The target was the pyruvate kinase C-terminal domain-containing protein from Aphidinae.

Target sequence: MLCFQSKPKIDPAHAVSIGCVEVSFKCHAAAIIVITTSGLLAQLIARYRPRRPVLAIVRHGKSARKLSVWRNVIALQYIDPIENIWSKEIENRTRFAMDFGKRKGILHQGNLVLHMSCSKQNAGLTP

Starting nanobody, numbered sequentially along its chain: QVQLVESGGGLVQAGGSLRLSCAVSGRIDGYYLIGWFRQAPGKEREFVATIRLKYGSTLYADSVKGRFTISRDTAKNMVFLQMNSLKIEDTALYYCAVGGFPYSINGRLYFDIDYWGQGTQVTVSS

Predicted structure:
Amino acid sequence: MLCFQSKPKIDPAHAVSIGCVEVSFKCHAAAIIVITTSGLLAQLIARYRPRRPVLAIVRHGKSARKLSVWRNVIALQYIDPIENIWSKEIENRTRFAMDFGKRKGILHQGNLVLHMSCSKQNAGLTP
Amino acid sequence: QVQLVESGGGLVQAGGSLRLSCAVSGRIDGYYLIGWFRQAPGKEREFVATIRLKYGSTLYADSVKGRFTISRDTAKNMVFLQMNSLKIEDTALYYCAVGGFPYSINGRLYFDIDYWGQGTQVTVSS
């Protein structure tokens, strides 16, 4: 994320998204895994045109279909039991996304993957 | 290794009920889900209902919520689809399927299915 630092006129969500995409280029990430509630973070990352798939993990089918119209976004609907501990929820969704990526041939052993998620207090506001 | 045989299709009047069965041979515990898909004439195959094998949770297409119920009898290795309040639009060839990660690309929902049955015809008349 050091490739781009926001100037005062760039809001933090856009800056993080630009940085995510730039890091994915520099480290040759095989995919960007995004754990999101509303889909906004995944949309912003997709806007900056990563070369590799964005795996967006949401719980609602409507959110998944809506996100999937963005270029290079594969939206996964996560239907396993809800985890009350947010860090565990992130871990479980991340494992789900990794399993999907391996099955589809997107990910192989030794590949680098970028993970993007909101903090616990922002889970429902800016996923 | 996994074979799926559907039965219970037929002709039924609108508003009626029908119960589909899927006999499963082979082990499916290592797959993500099992469920029902359908294909109406001139349309693409679409998701109807699935059970998450590990947890037993269910997922339904919006068009069938409240009318269809998927269930599983693990002892008999069978999966069922109870179809109530049938509409003419439910007319289709119904398939049992195993595998499947639900994902969406370009606004369309896909399932990564490993095994399909041969299908059973459901025809709903007015």

Every structure and binding outcome described here was predicted computationally rather than measured.

## Design 1: Tyr103 and Ile105

With arginine in place of Tyr103 and valine in place of Ile105, both in the binder's CDR3, predicted binding got worse than in the starting design, which remained the running best. Tyr103 had packed against the target's Ile74, Leu76 and Phe100 and hydrogen-bonded to its Lys104. Arginine kept only Leu76 and Phe100, while the shorter valine lost isoleucine's contact with Ile74. Either mutation could have weakened this hydrophobic packing.

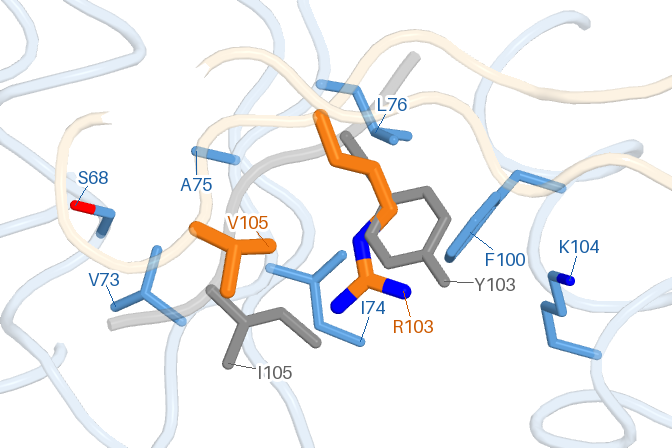
Arginine in place of Tyr103 and valine in place of Ile105 near target Ile74, Leu76, Phe100 and Lys104, with old side chains gray, new ones orange and target residues blue. Throughout, dashed lines are the polar contacts of just the one model drawn; the discussion ignores those that don't recur across predictions.

## Design 2: Tyr103

The binder carrying isoleucine in place of Tyr103 was predicted to underperform the running best by a wide margin. Of tyrosine's partners on the target, isoleucine reached only Phe100. The binder shifted, and its Ile105 came away from target Ile74. Hydrophobicity alone was apparently insufficient: a short, branched side chain could not span the surface that the ring had covered.

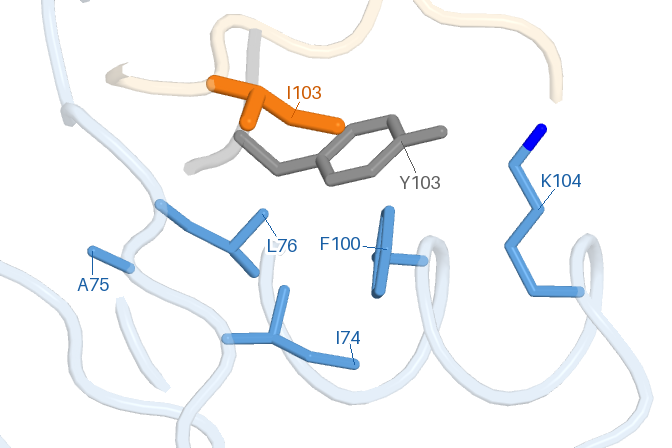
Isoleucine in place of Tyr103, with target Ile74, Leu76, Phe100 and Lys104.

## Design 3: Tyr55

Leucine in place of Tyr55, in CDR2, gave a far weaker predicted hit than the running best. Tyrosine had rested against Asp80 and Pro81 in a target loop, whereas the mutant could not be placed reliably on the target. Aromatic rings often stack well on proline, and leucine may have been a poor substitute for that flat face.

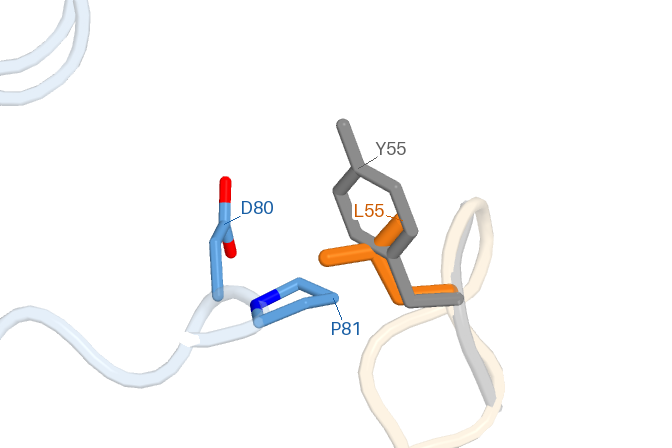
Leucine in place of Tyr55, overlaid on the earlier design's pose beside target Asp80 and Pro81.

## Design 4: Asn106 and Asp112

When CDR3 received arginine in place of Asn106 and tyrosine in place of Asp112, modelled binding declined. Position 106 kept its backbone hydrogen bond to target Ser68. Asp112 had formed salt bridges with target Arg103 and Lys104; tyrosine packed against both and hydrogen-bonded to the Arg103 backbone, but offered no negative charge. The lost charge pairing was a plausible cause, although neither mutation was tested alone.

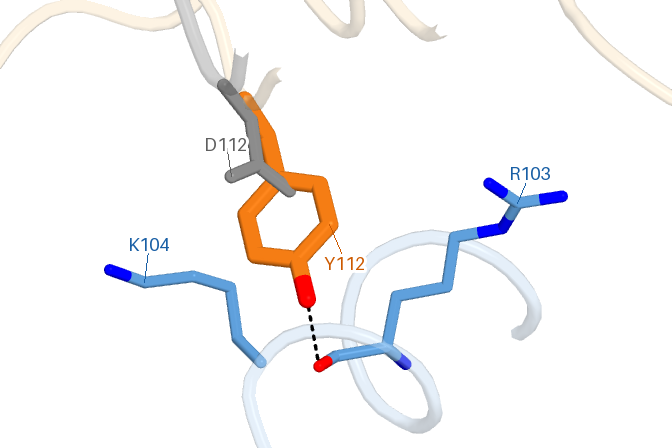
Tyrosine in place of Asp112, with target Arg103 and Lys104.

## Design 5: Leu59 and Ser104

A design carrying isoleucine in place of Leu59 in CDR2 and aspartate in place of Ser104 in CDR3 fell far below the running best in predicted binding. Leu59 had touched target Gln77, and Ser104 had made a backbone-to-backbone hydrogen bond with Ala75 in a target strand. No dependable binding pose emerged, so the contacts could not show which mutation was responsible.

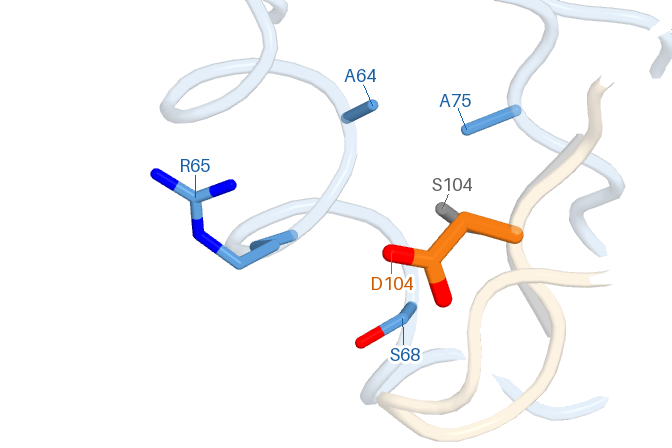
Aspartate in place of Ser104, with target Ala64, Arg65, Ser68 and Ala75.

## Design 6: Pro102

With alanine in place of Pro102, in CDR3, the binder was predicted to be a hit comparable to the running best. Proline had only grazed target Ala75, Leu76 and Gln77. Alanine, which has the amide hydrogen that proline lacks, formed a backbone hydrogen bond with Gln77. The salt bridge from framework Asp62 to target Arg65 disappeared. With no net gain, the mutation was not kept.

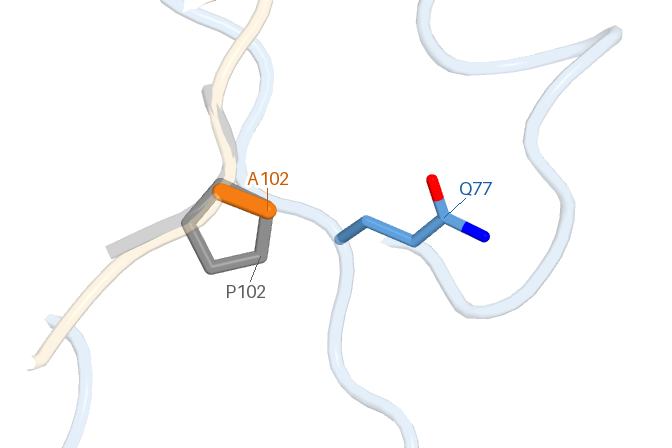
Alanine in place of Pro102, beside target Gln77.

## Design 7: Tyr55 and Phe101

For arginine in place of Tyr55 together with leucine in place of Phe101 in CDR3, predicted binding worsened. Arginine traded tyrosine's packing for salt bridges to target Asp80 and Glu83 and a hydrogen bond to the Pro81 backbone. Phe101 had contacted target Phe96, Phe100 and Arg103; in a shifted pose, leucine met Tyr78, Asp80 and Phe96. The new charge pairs, probably exposed to water, did not appear to repay the combined changes.

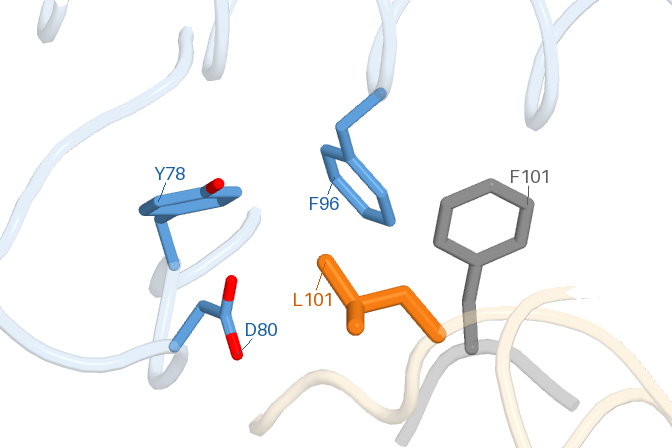
Leucine in place of Phe101 near target Tyr78, Asp80 and Phe96, with the old binder overlaid on the new pose.

## Design 8: Tyr103

The binder bearing phenylalanine in place of Tyr103 roughly matched the running best in computed binding and was not carried forward. The ring still packed against target Ile74 and Phe100, although the Leu76 contact and the hydrogen bond to Lys104 were gone. Set beside the isoleucine result, this suggested that the aromatic ring mattered more than its hydroxyl group.

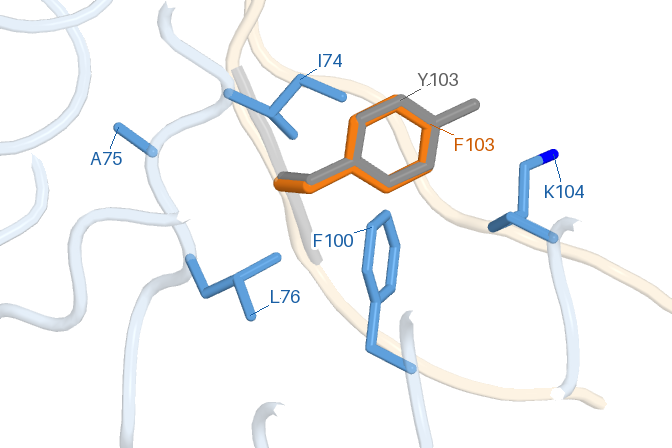
Phenylalanine in place of Tyr103, with target Ile74, Leu76, Phe100 and Lys104.

## Design 9: Arg52

Asparagine in place of Arg52, in CDR2, made a much weaker predicted hit than the running best. Arginine had lain against target Ile79 and formed a salt bridge with Asp80. The mutant's position on the target was uncertain. Being short and neutral, asparagine presumably supplied neither the reach nor the charge that suited this loop.

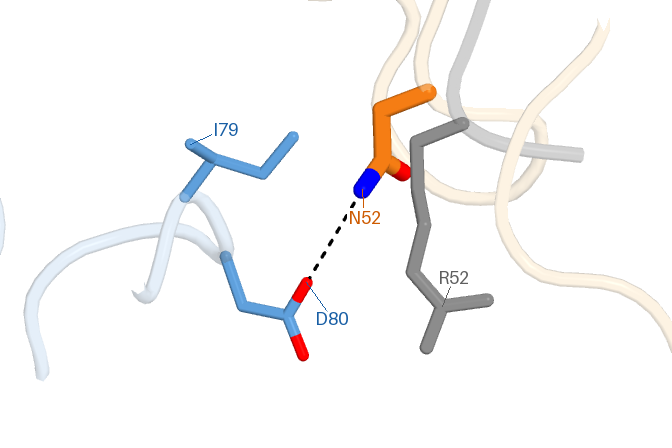
Asparagine in place of Arg52, with target Ile79 and Asp80.

## Design 10: Pro102 and Ile105

With phenylalanine in place of Pro102 and serine in place of Ile105, predicted binding dropped sharply. Proline had made only glancing contact, while Ile105 had packed against target Ile74. The new design had no reliable pose. A bulky ring might have crowded the target strand, or the small, polar serine might have left Ile74 uncovered; the pairing left the question open.

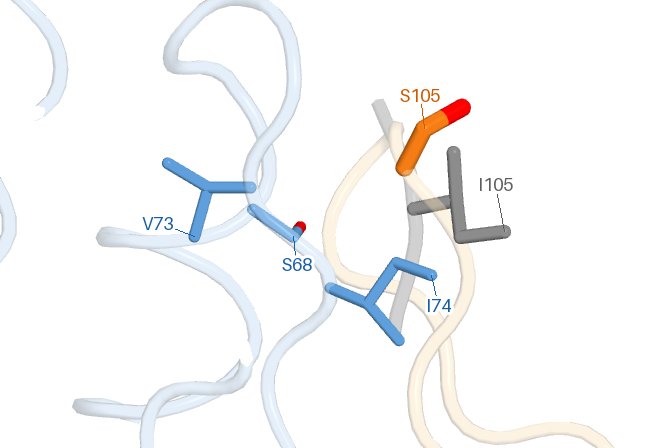
Serine in place of Ile105, overlaid on the earlier design's pose near target Ser68, Val73 and Ile74.

## Design 11: Phe101

A binder with threonine in place of Phe101 was predicted to perform about as well as the running best, which stayed unchanged. Threonine retained the contacts with Phe96 and Phe100 on a target helix and exchanged Arg103 for Leu76. Unlike binder position 103, this position seemed able to manage without an aromatic ring.

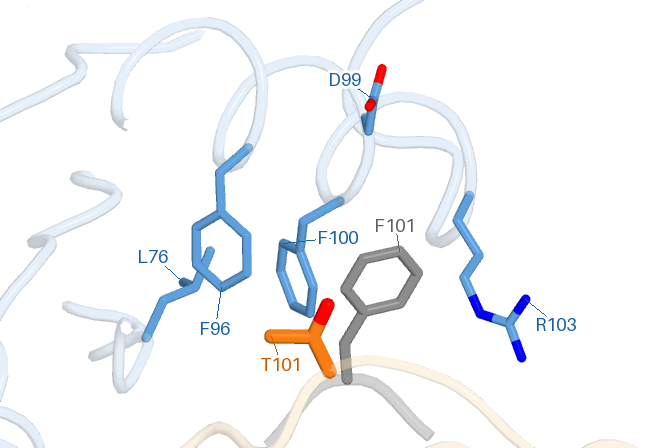
Threonine in place of Phe101, with target Leu76, Phe96, Phe100 and Arg103.

## Design 12: Tyr103 and Ser104

Tryptophan in place of Tyr103, combined with proline in place of Ser104, yielded a far weaker predicted hit than the running best. The model could not settle on a trustworthy pose. Proline cannot donate a backbone hydrogen bond and might have disrupted the pairing with target Ala75. Tryptophan might also have been too large for tyrosine's site against target Ile74, Leu76 and Phe100.

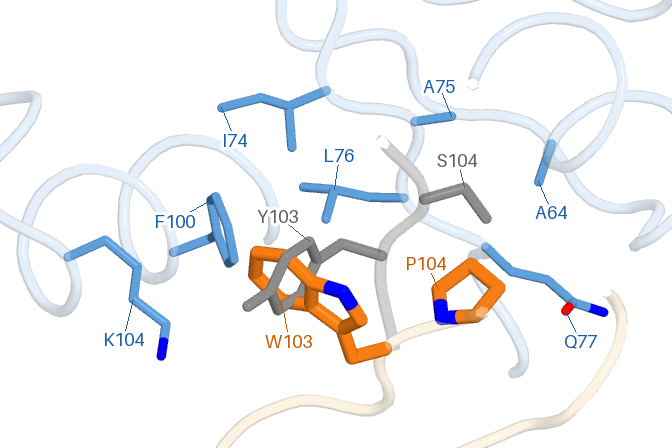
Tryptophan in place of Tyr103 and proline in place of Ser104, with target Ile74, Ala75, Leu76 and Phe100.

## Design 13: Ser104

With valine alone in place of Ser104, modelled binding became much worse. Valine kept the backbone bond to target Ala75 and added packing against Ala64, Arg65 and Ser68 on a target helix. However, binder Ile105 lost target Ile74, and binder Leu59 and Asp62 also lost their partners. Branching so close to the backbone may have disturbed the loop's fit.

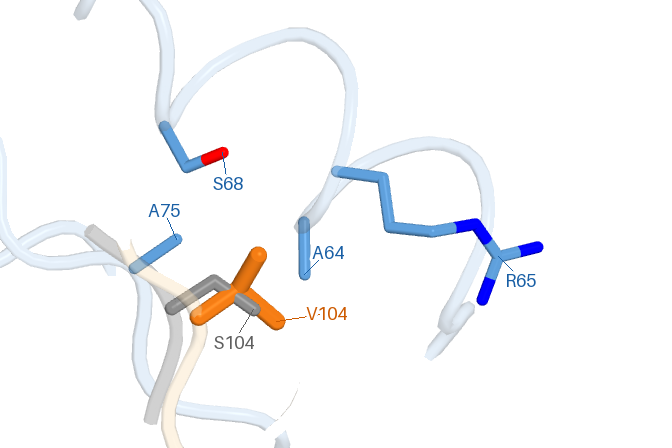
Valine in place of Ser104, with target Ala64, Arg65, Ser68 and Ala75.

## Design 14: Ser57 and Ser104

The binder carrying asparagine in place of Ser57 in CDR2 and tyrosine in place of Ser104 was predicted to outperform the running best, and it took over that role. Ser57 had scarcely reached target Ile79, whereas the longer asparagine hydrogen-bonded to its backbone. Tyr104 preserved the bond to target Ala75 and lay against Gly61, Ala64 and Arg65, where small helix residues plausibly left room for a ring. Binder Leu59 and Asp62 lost their contacts as they had with valine, but Ile105 held on. Either mutation, or both, could have produced the gain.

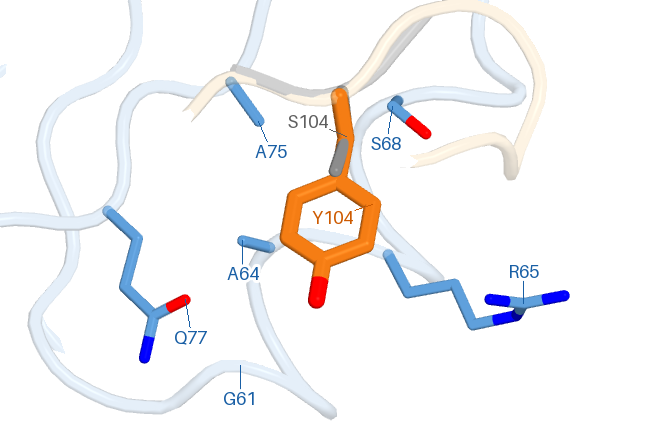
Tyrosine in place of Ser104, with target Gly61, Ala64, Arg65 and Ala75.

## Design 15: Tyr55 and Asp112

Serine in place of Tyr55 and glycine in place of Asp112 gave a much weaker predicted hit than the new running best. Serine still touched target Pro81 but no longer Asp80. Glycine made no stable contact, giving up aspartate's packing, hydrogen bond and salt bridge with target Arg103. Both mutations thinned the interface, so the loss could not be assigned to one.

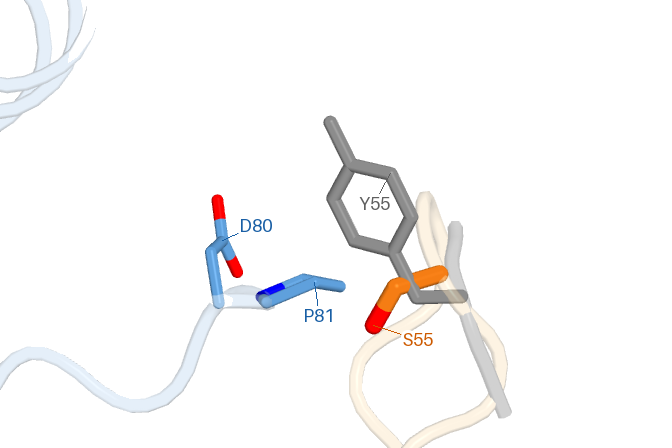
Serine in place of Tyr55, with target Asp80 and Pro81.

## Design 16: Gly99

With serine in place of Gly99, in CDR3, predicted binding improved, and this design became the running best. Neither residue made steady contact with the target. Nearby, binder Phe101 left target Phe100 and gained Tyr78, Ile79 and Asp80, while Tyr32 in CDR1 lost its contacts with Ile79 and Asp80. The benefit was probably indirect, with the less flexible serine favoring a different loop shape.

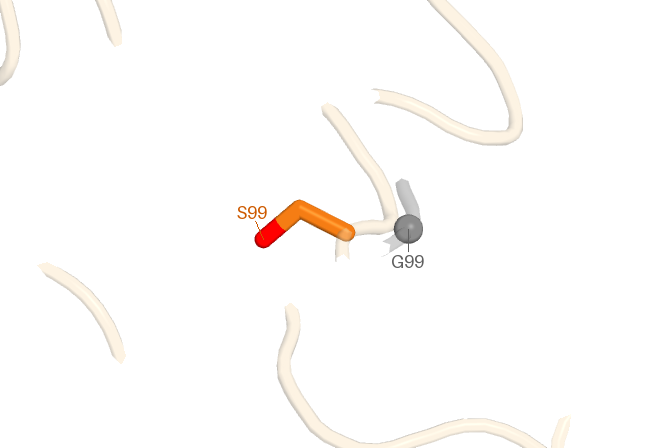
Serine in place of Gly99, with no target residue close enough to be drawn.

## Design 17: Gly100 and Pro102

The design with valine in place of Gly100 and methionine in place of Pro102, both in CDR3, was level with the running best in predicted binding and was not retained. Glycine had made no steady contact, and valine only brushed target Phe96. Methionine kept the backbone bond to target Gln77 that Pro102 had by then acquired, but packed against Ile79 instead of Gln77. Binder Phe101 moved from target Tyr78, Ile79 and Asp80 to Asp99, Phe100 and Arg103, apparently an even trade.

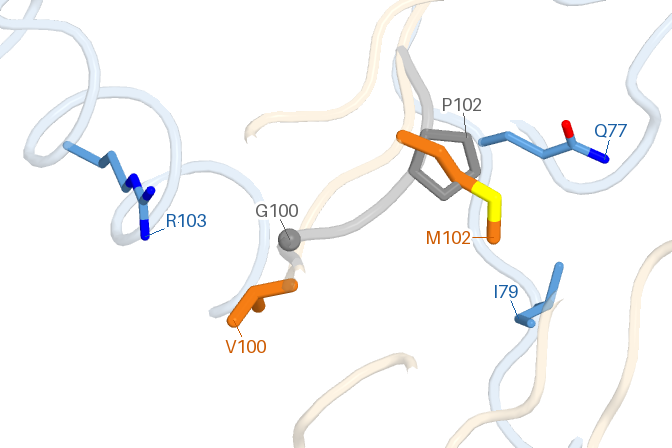
Methionine in place of Pro102 and valine in place of Gly100, with target Gln77, Ile79 and Arg103.

## Design 18: Leu59

Lysine in place of Leu59 produced a far weaker predicted hit than the running best. Leucine had been in only slight contact with target Gln77, and lysine formed a hydrogen bond to it. Yet binder Pro102 lost its packing on Gln77, and Phe101 lost target Ile79 and Asp80. The new bond may have come at the expense of how CDR3 sat.

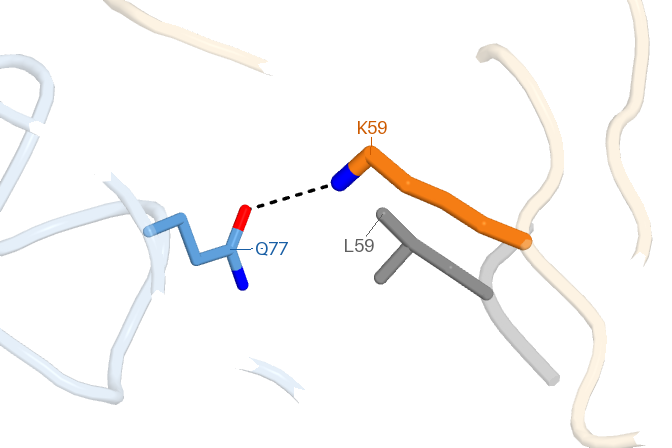
Lysine in place of Leu59, beside target Gln77.

## The final design

Design 16 was the best overall, carrying asparagine in place of Ser57, serine in place of Gly99 and tyrosine in place of Ser104. Its interface was modelled with confidence, and its predicted binding was far better than that of the starting nanobody.

Final sequence: QVQLVESGGGLVQAGGSLRLSCAVSGRIDGYYLIGWFRQAPGKEREFVATIRLKYGNTLYADSVKGRFTISRDTAKNMVFLQMNSLKIEDTALYYCAVSGFPYYINGRLYFDIDYWGQGTQVTVSS

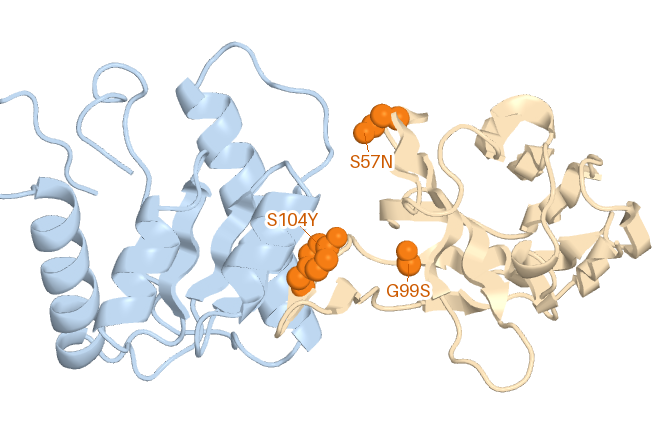
The whole final complex, with the target pale blue, the binder pale orange and the side chains that differ from the start as orange spheres.

## What the predictions favored

The predictions favored a CDR3 whose backbone hydrogen-bonded to target Ser68, Ala75 and Gln77. Binder position 103 called for tyrosine or phenylalanine against target Ile74 and Phe100, with Ile105 beside it also covering Ile74. Tyr104 lay along the target helix at Gly61, Ala64 and Arg65, although its gain was seen only together with Asn57. Serine was preferred to glycine at binder position 99, while positions 101 and 102 tolerated some variation.

In CDR2, the favored residues were Arg52 for its salt bridge to target Asp80, Tyr55 for packing on Asp80 and Pro81, and Asn57 for its bond to the Ile79 backbone. At the other side of the interface, the better designs kept the acidic Asp112 facing target Arg103 and Lys104.

The single mutations to avoid, by these predictions, were asparagine at binder position 52, leucine at 55, lysine at 59, isoleucine at 103 and valine at 104. Designs that replaced Ile105 or Asp112, or put aspartate or proline at 104, also fared worse, though always alongside a second mutation. A new contact was no guarantee of better predicted binding, especially when neighboring residues lost their packing.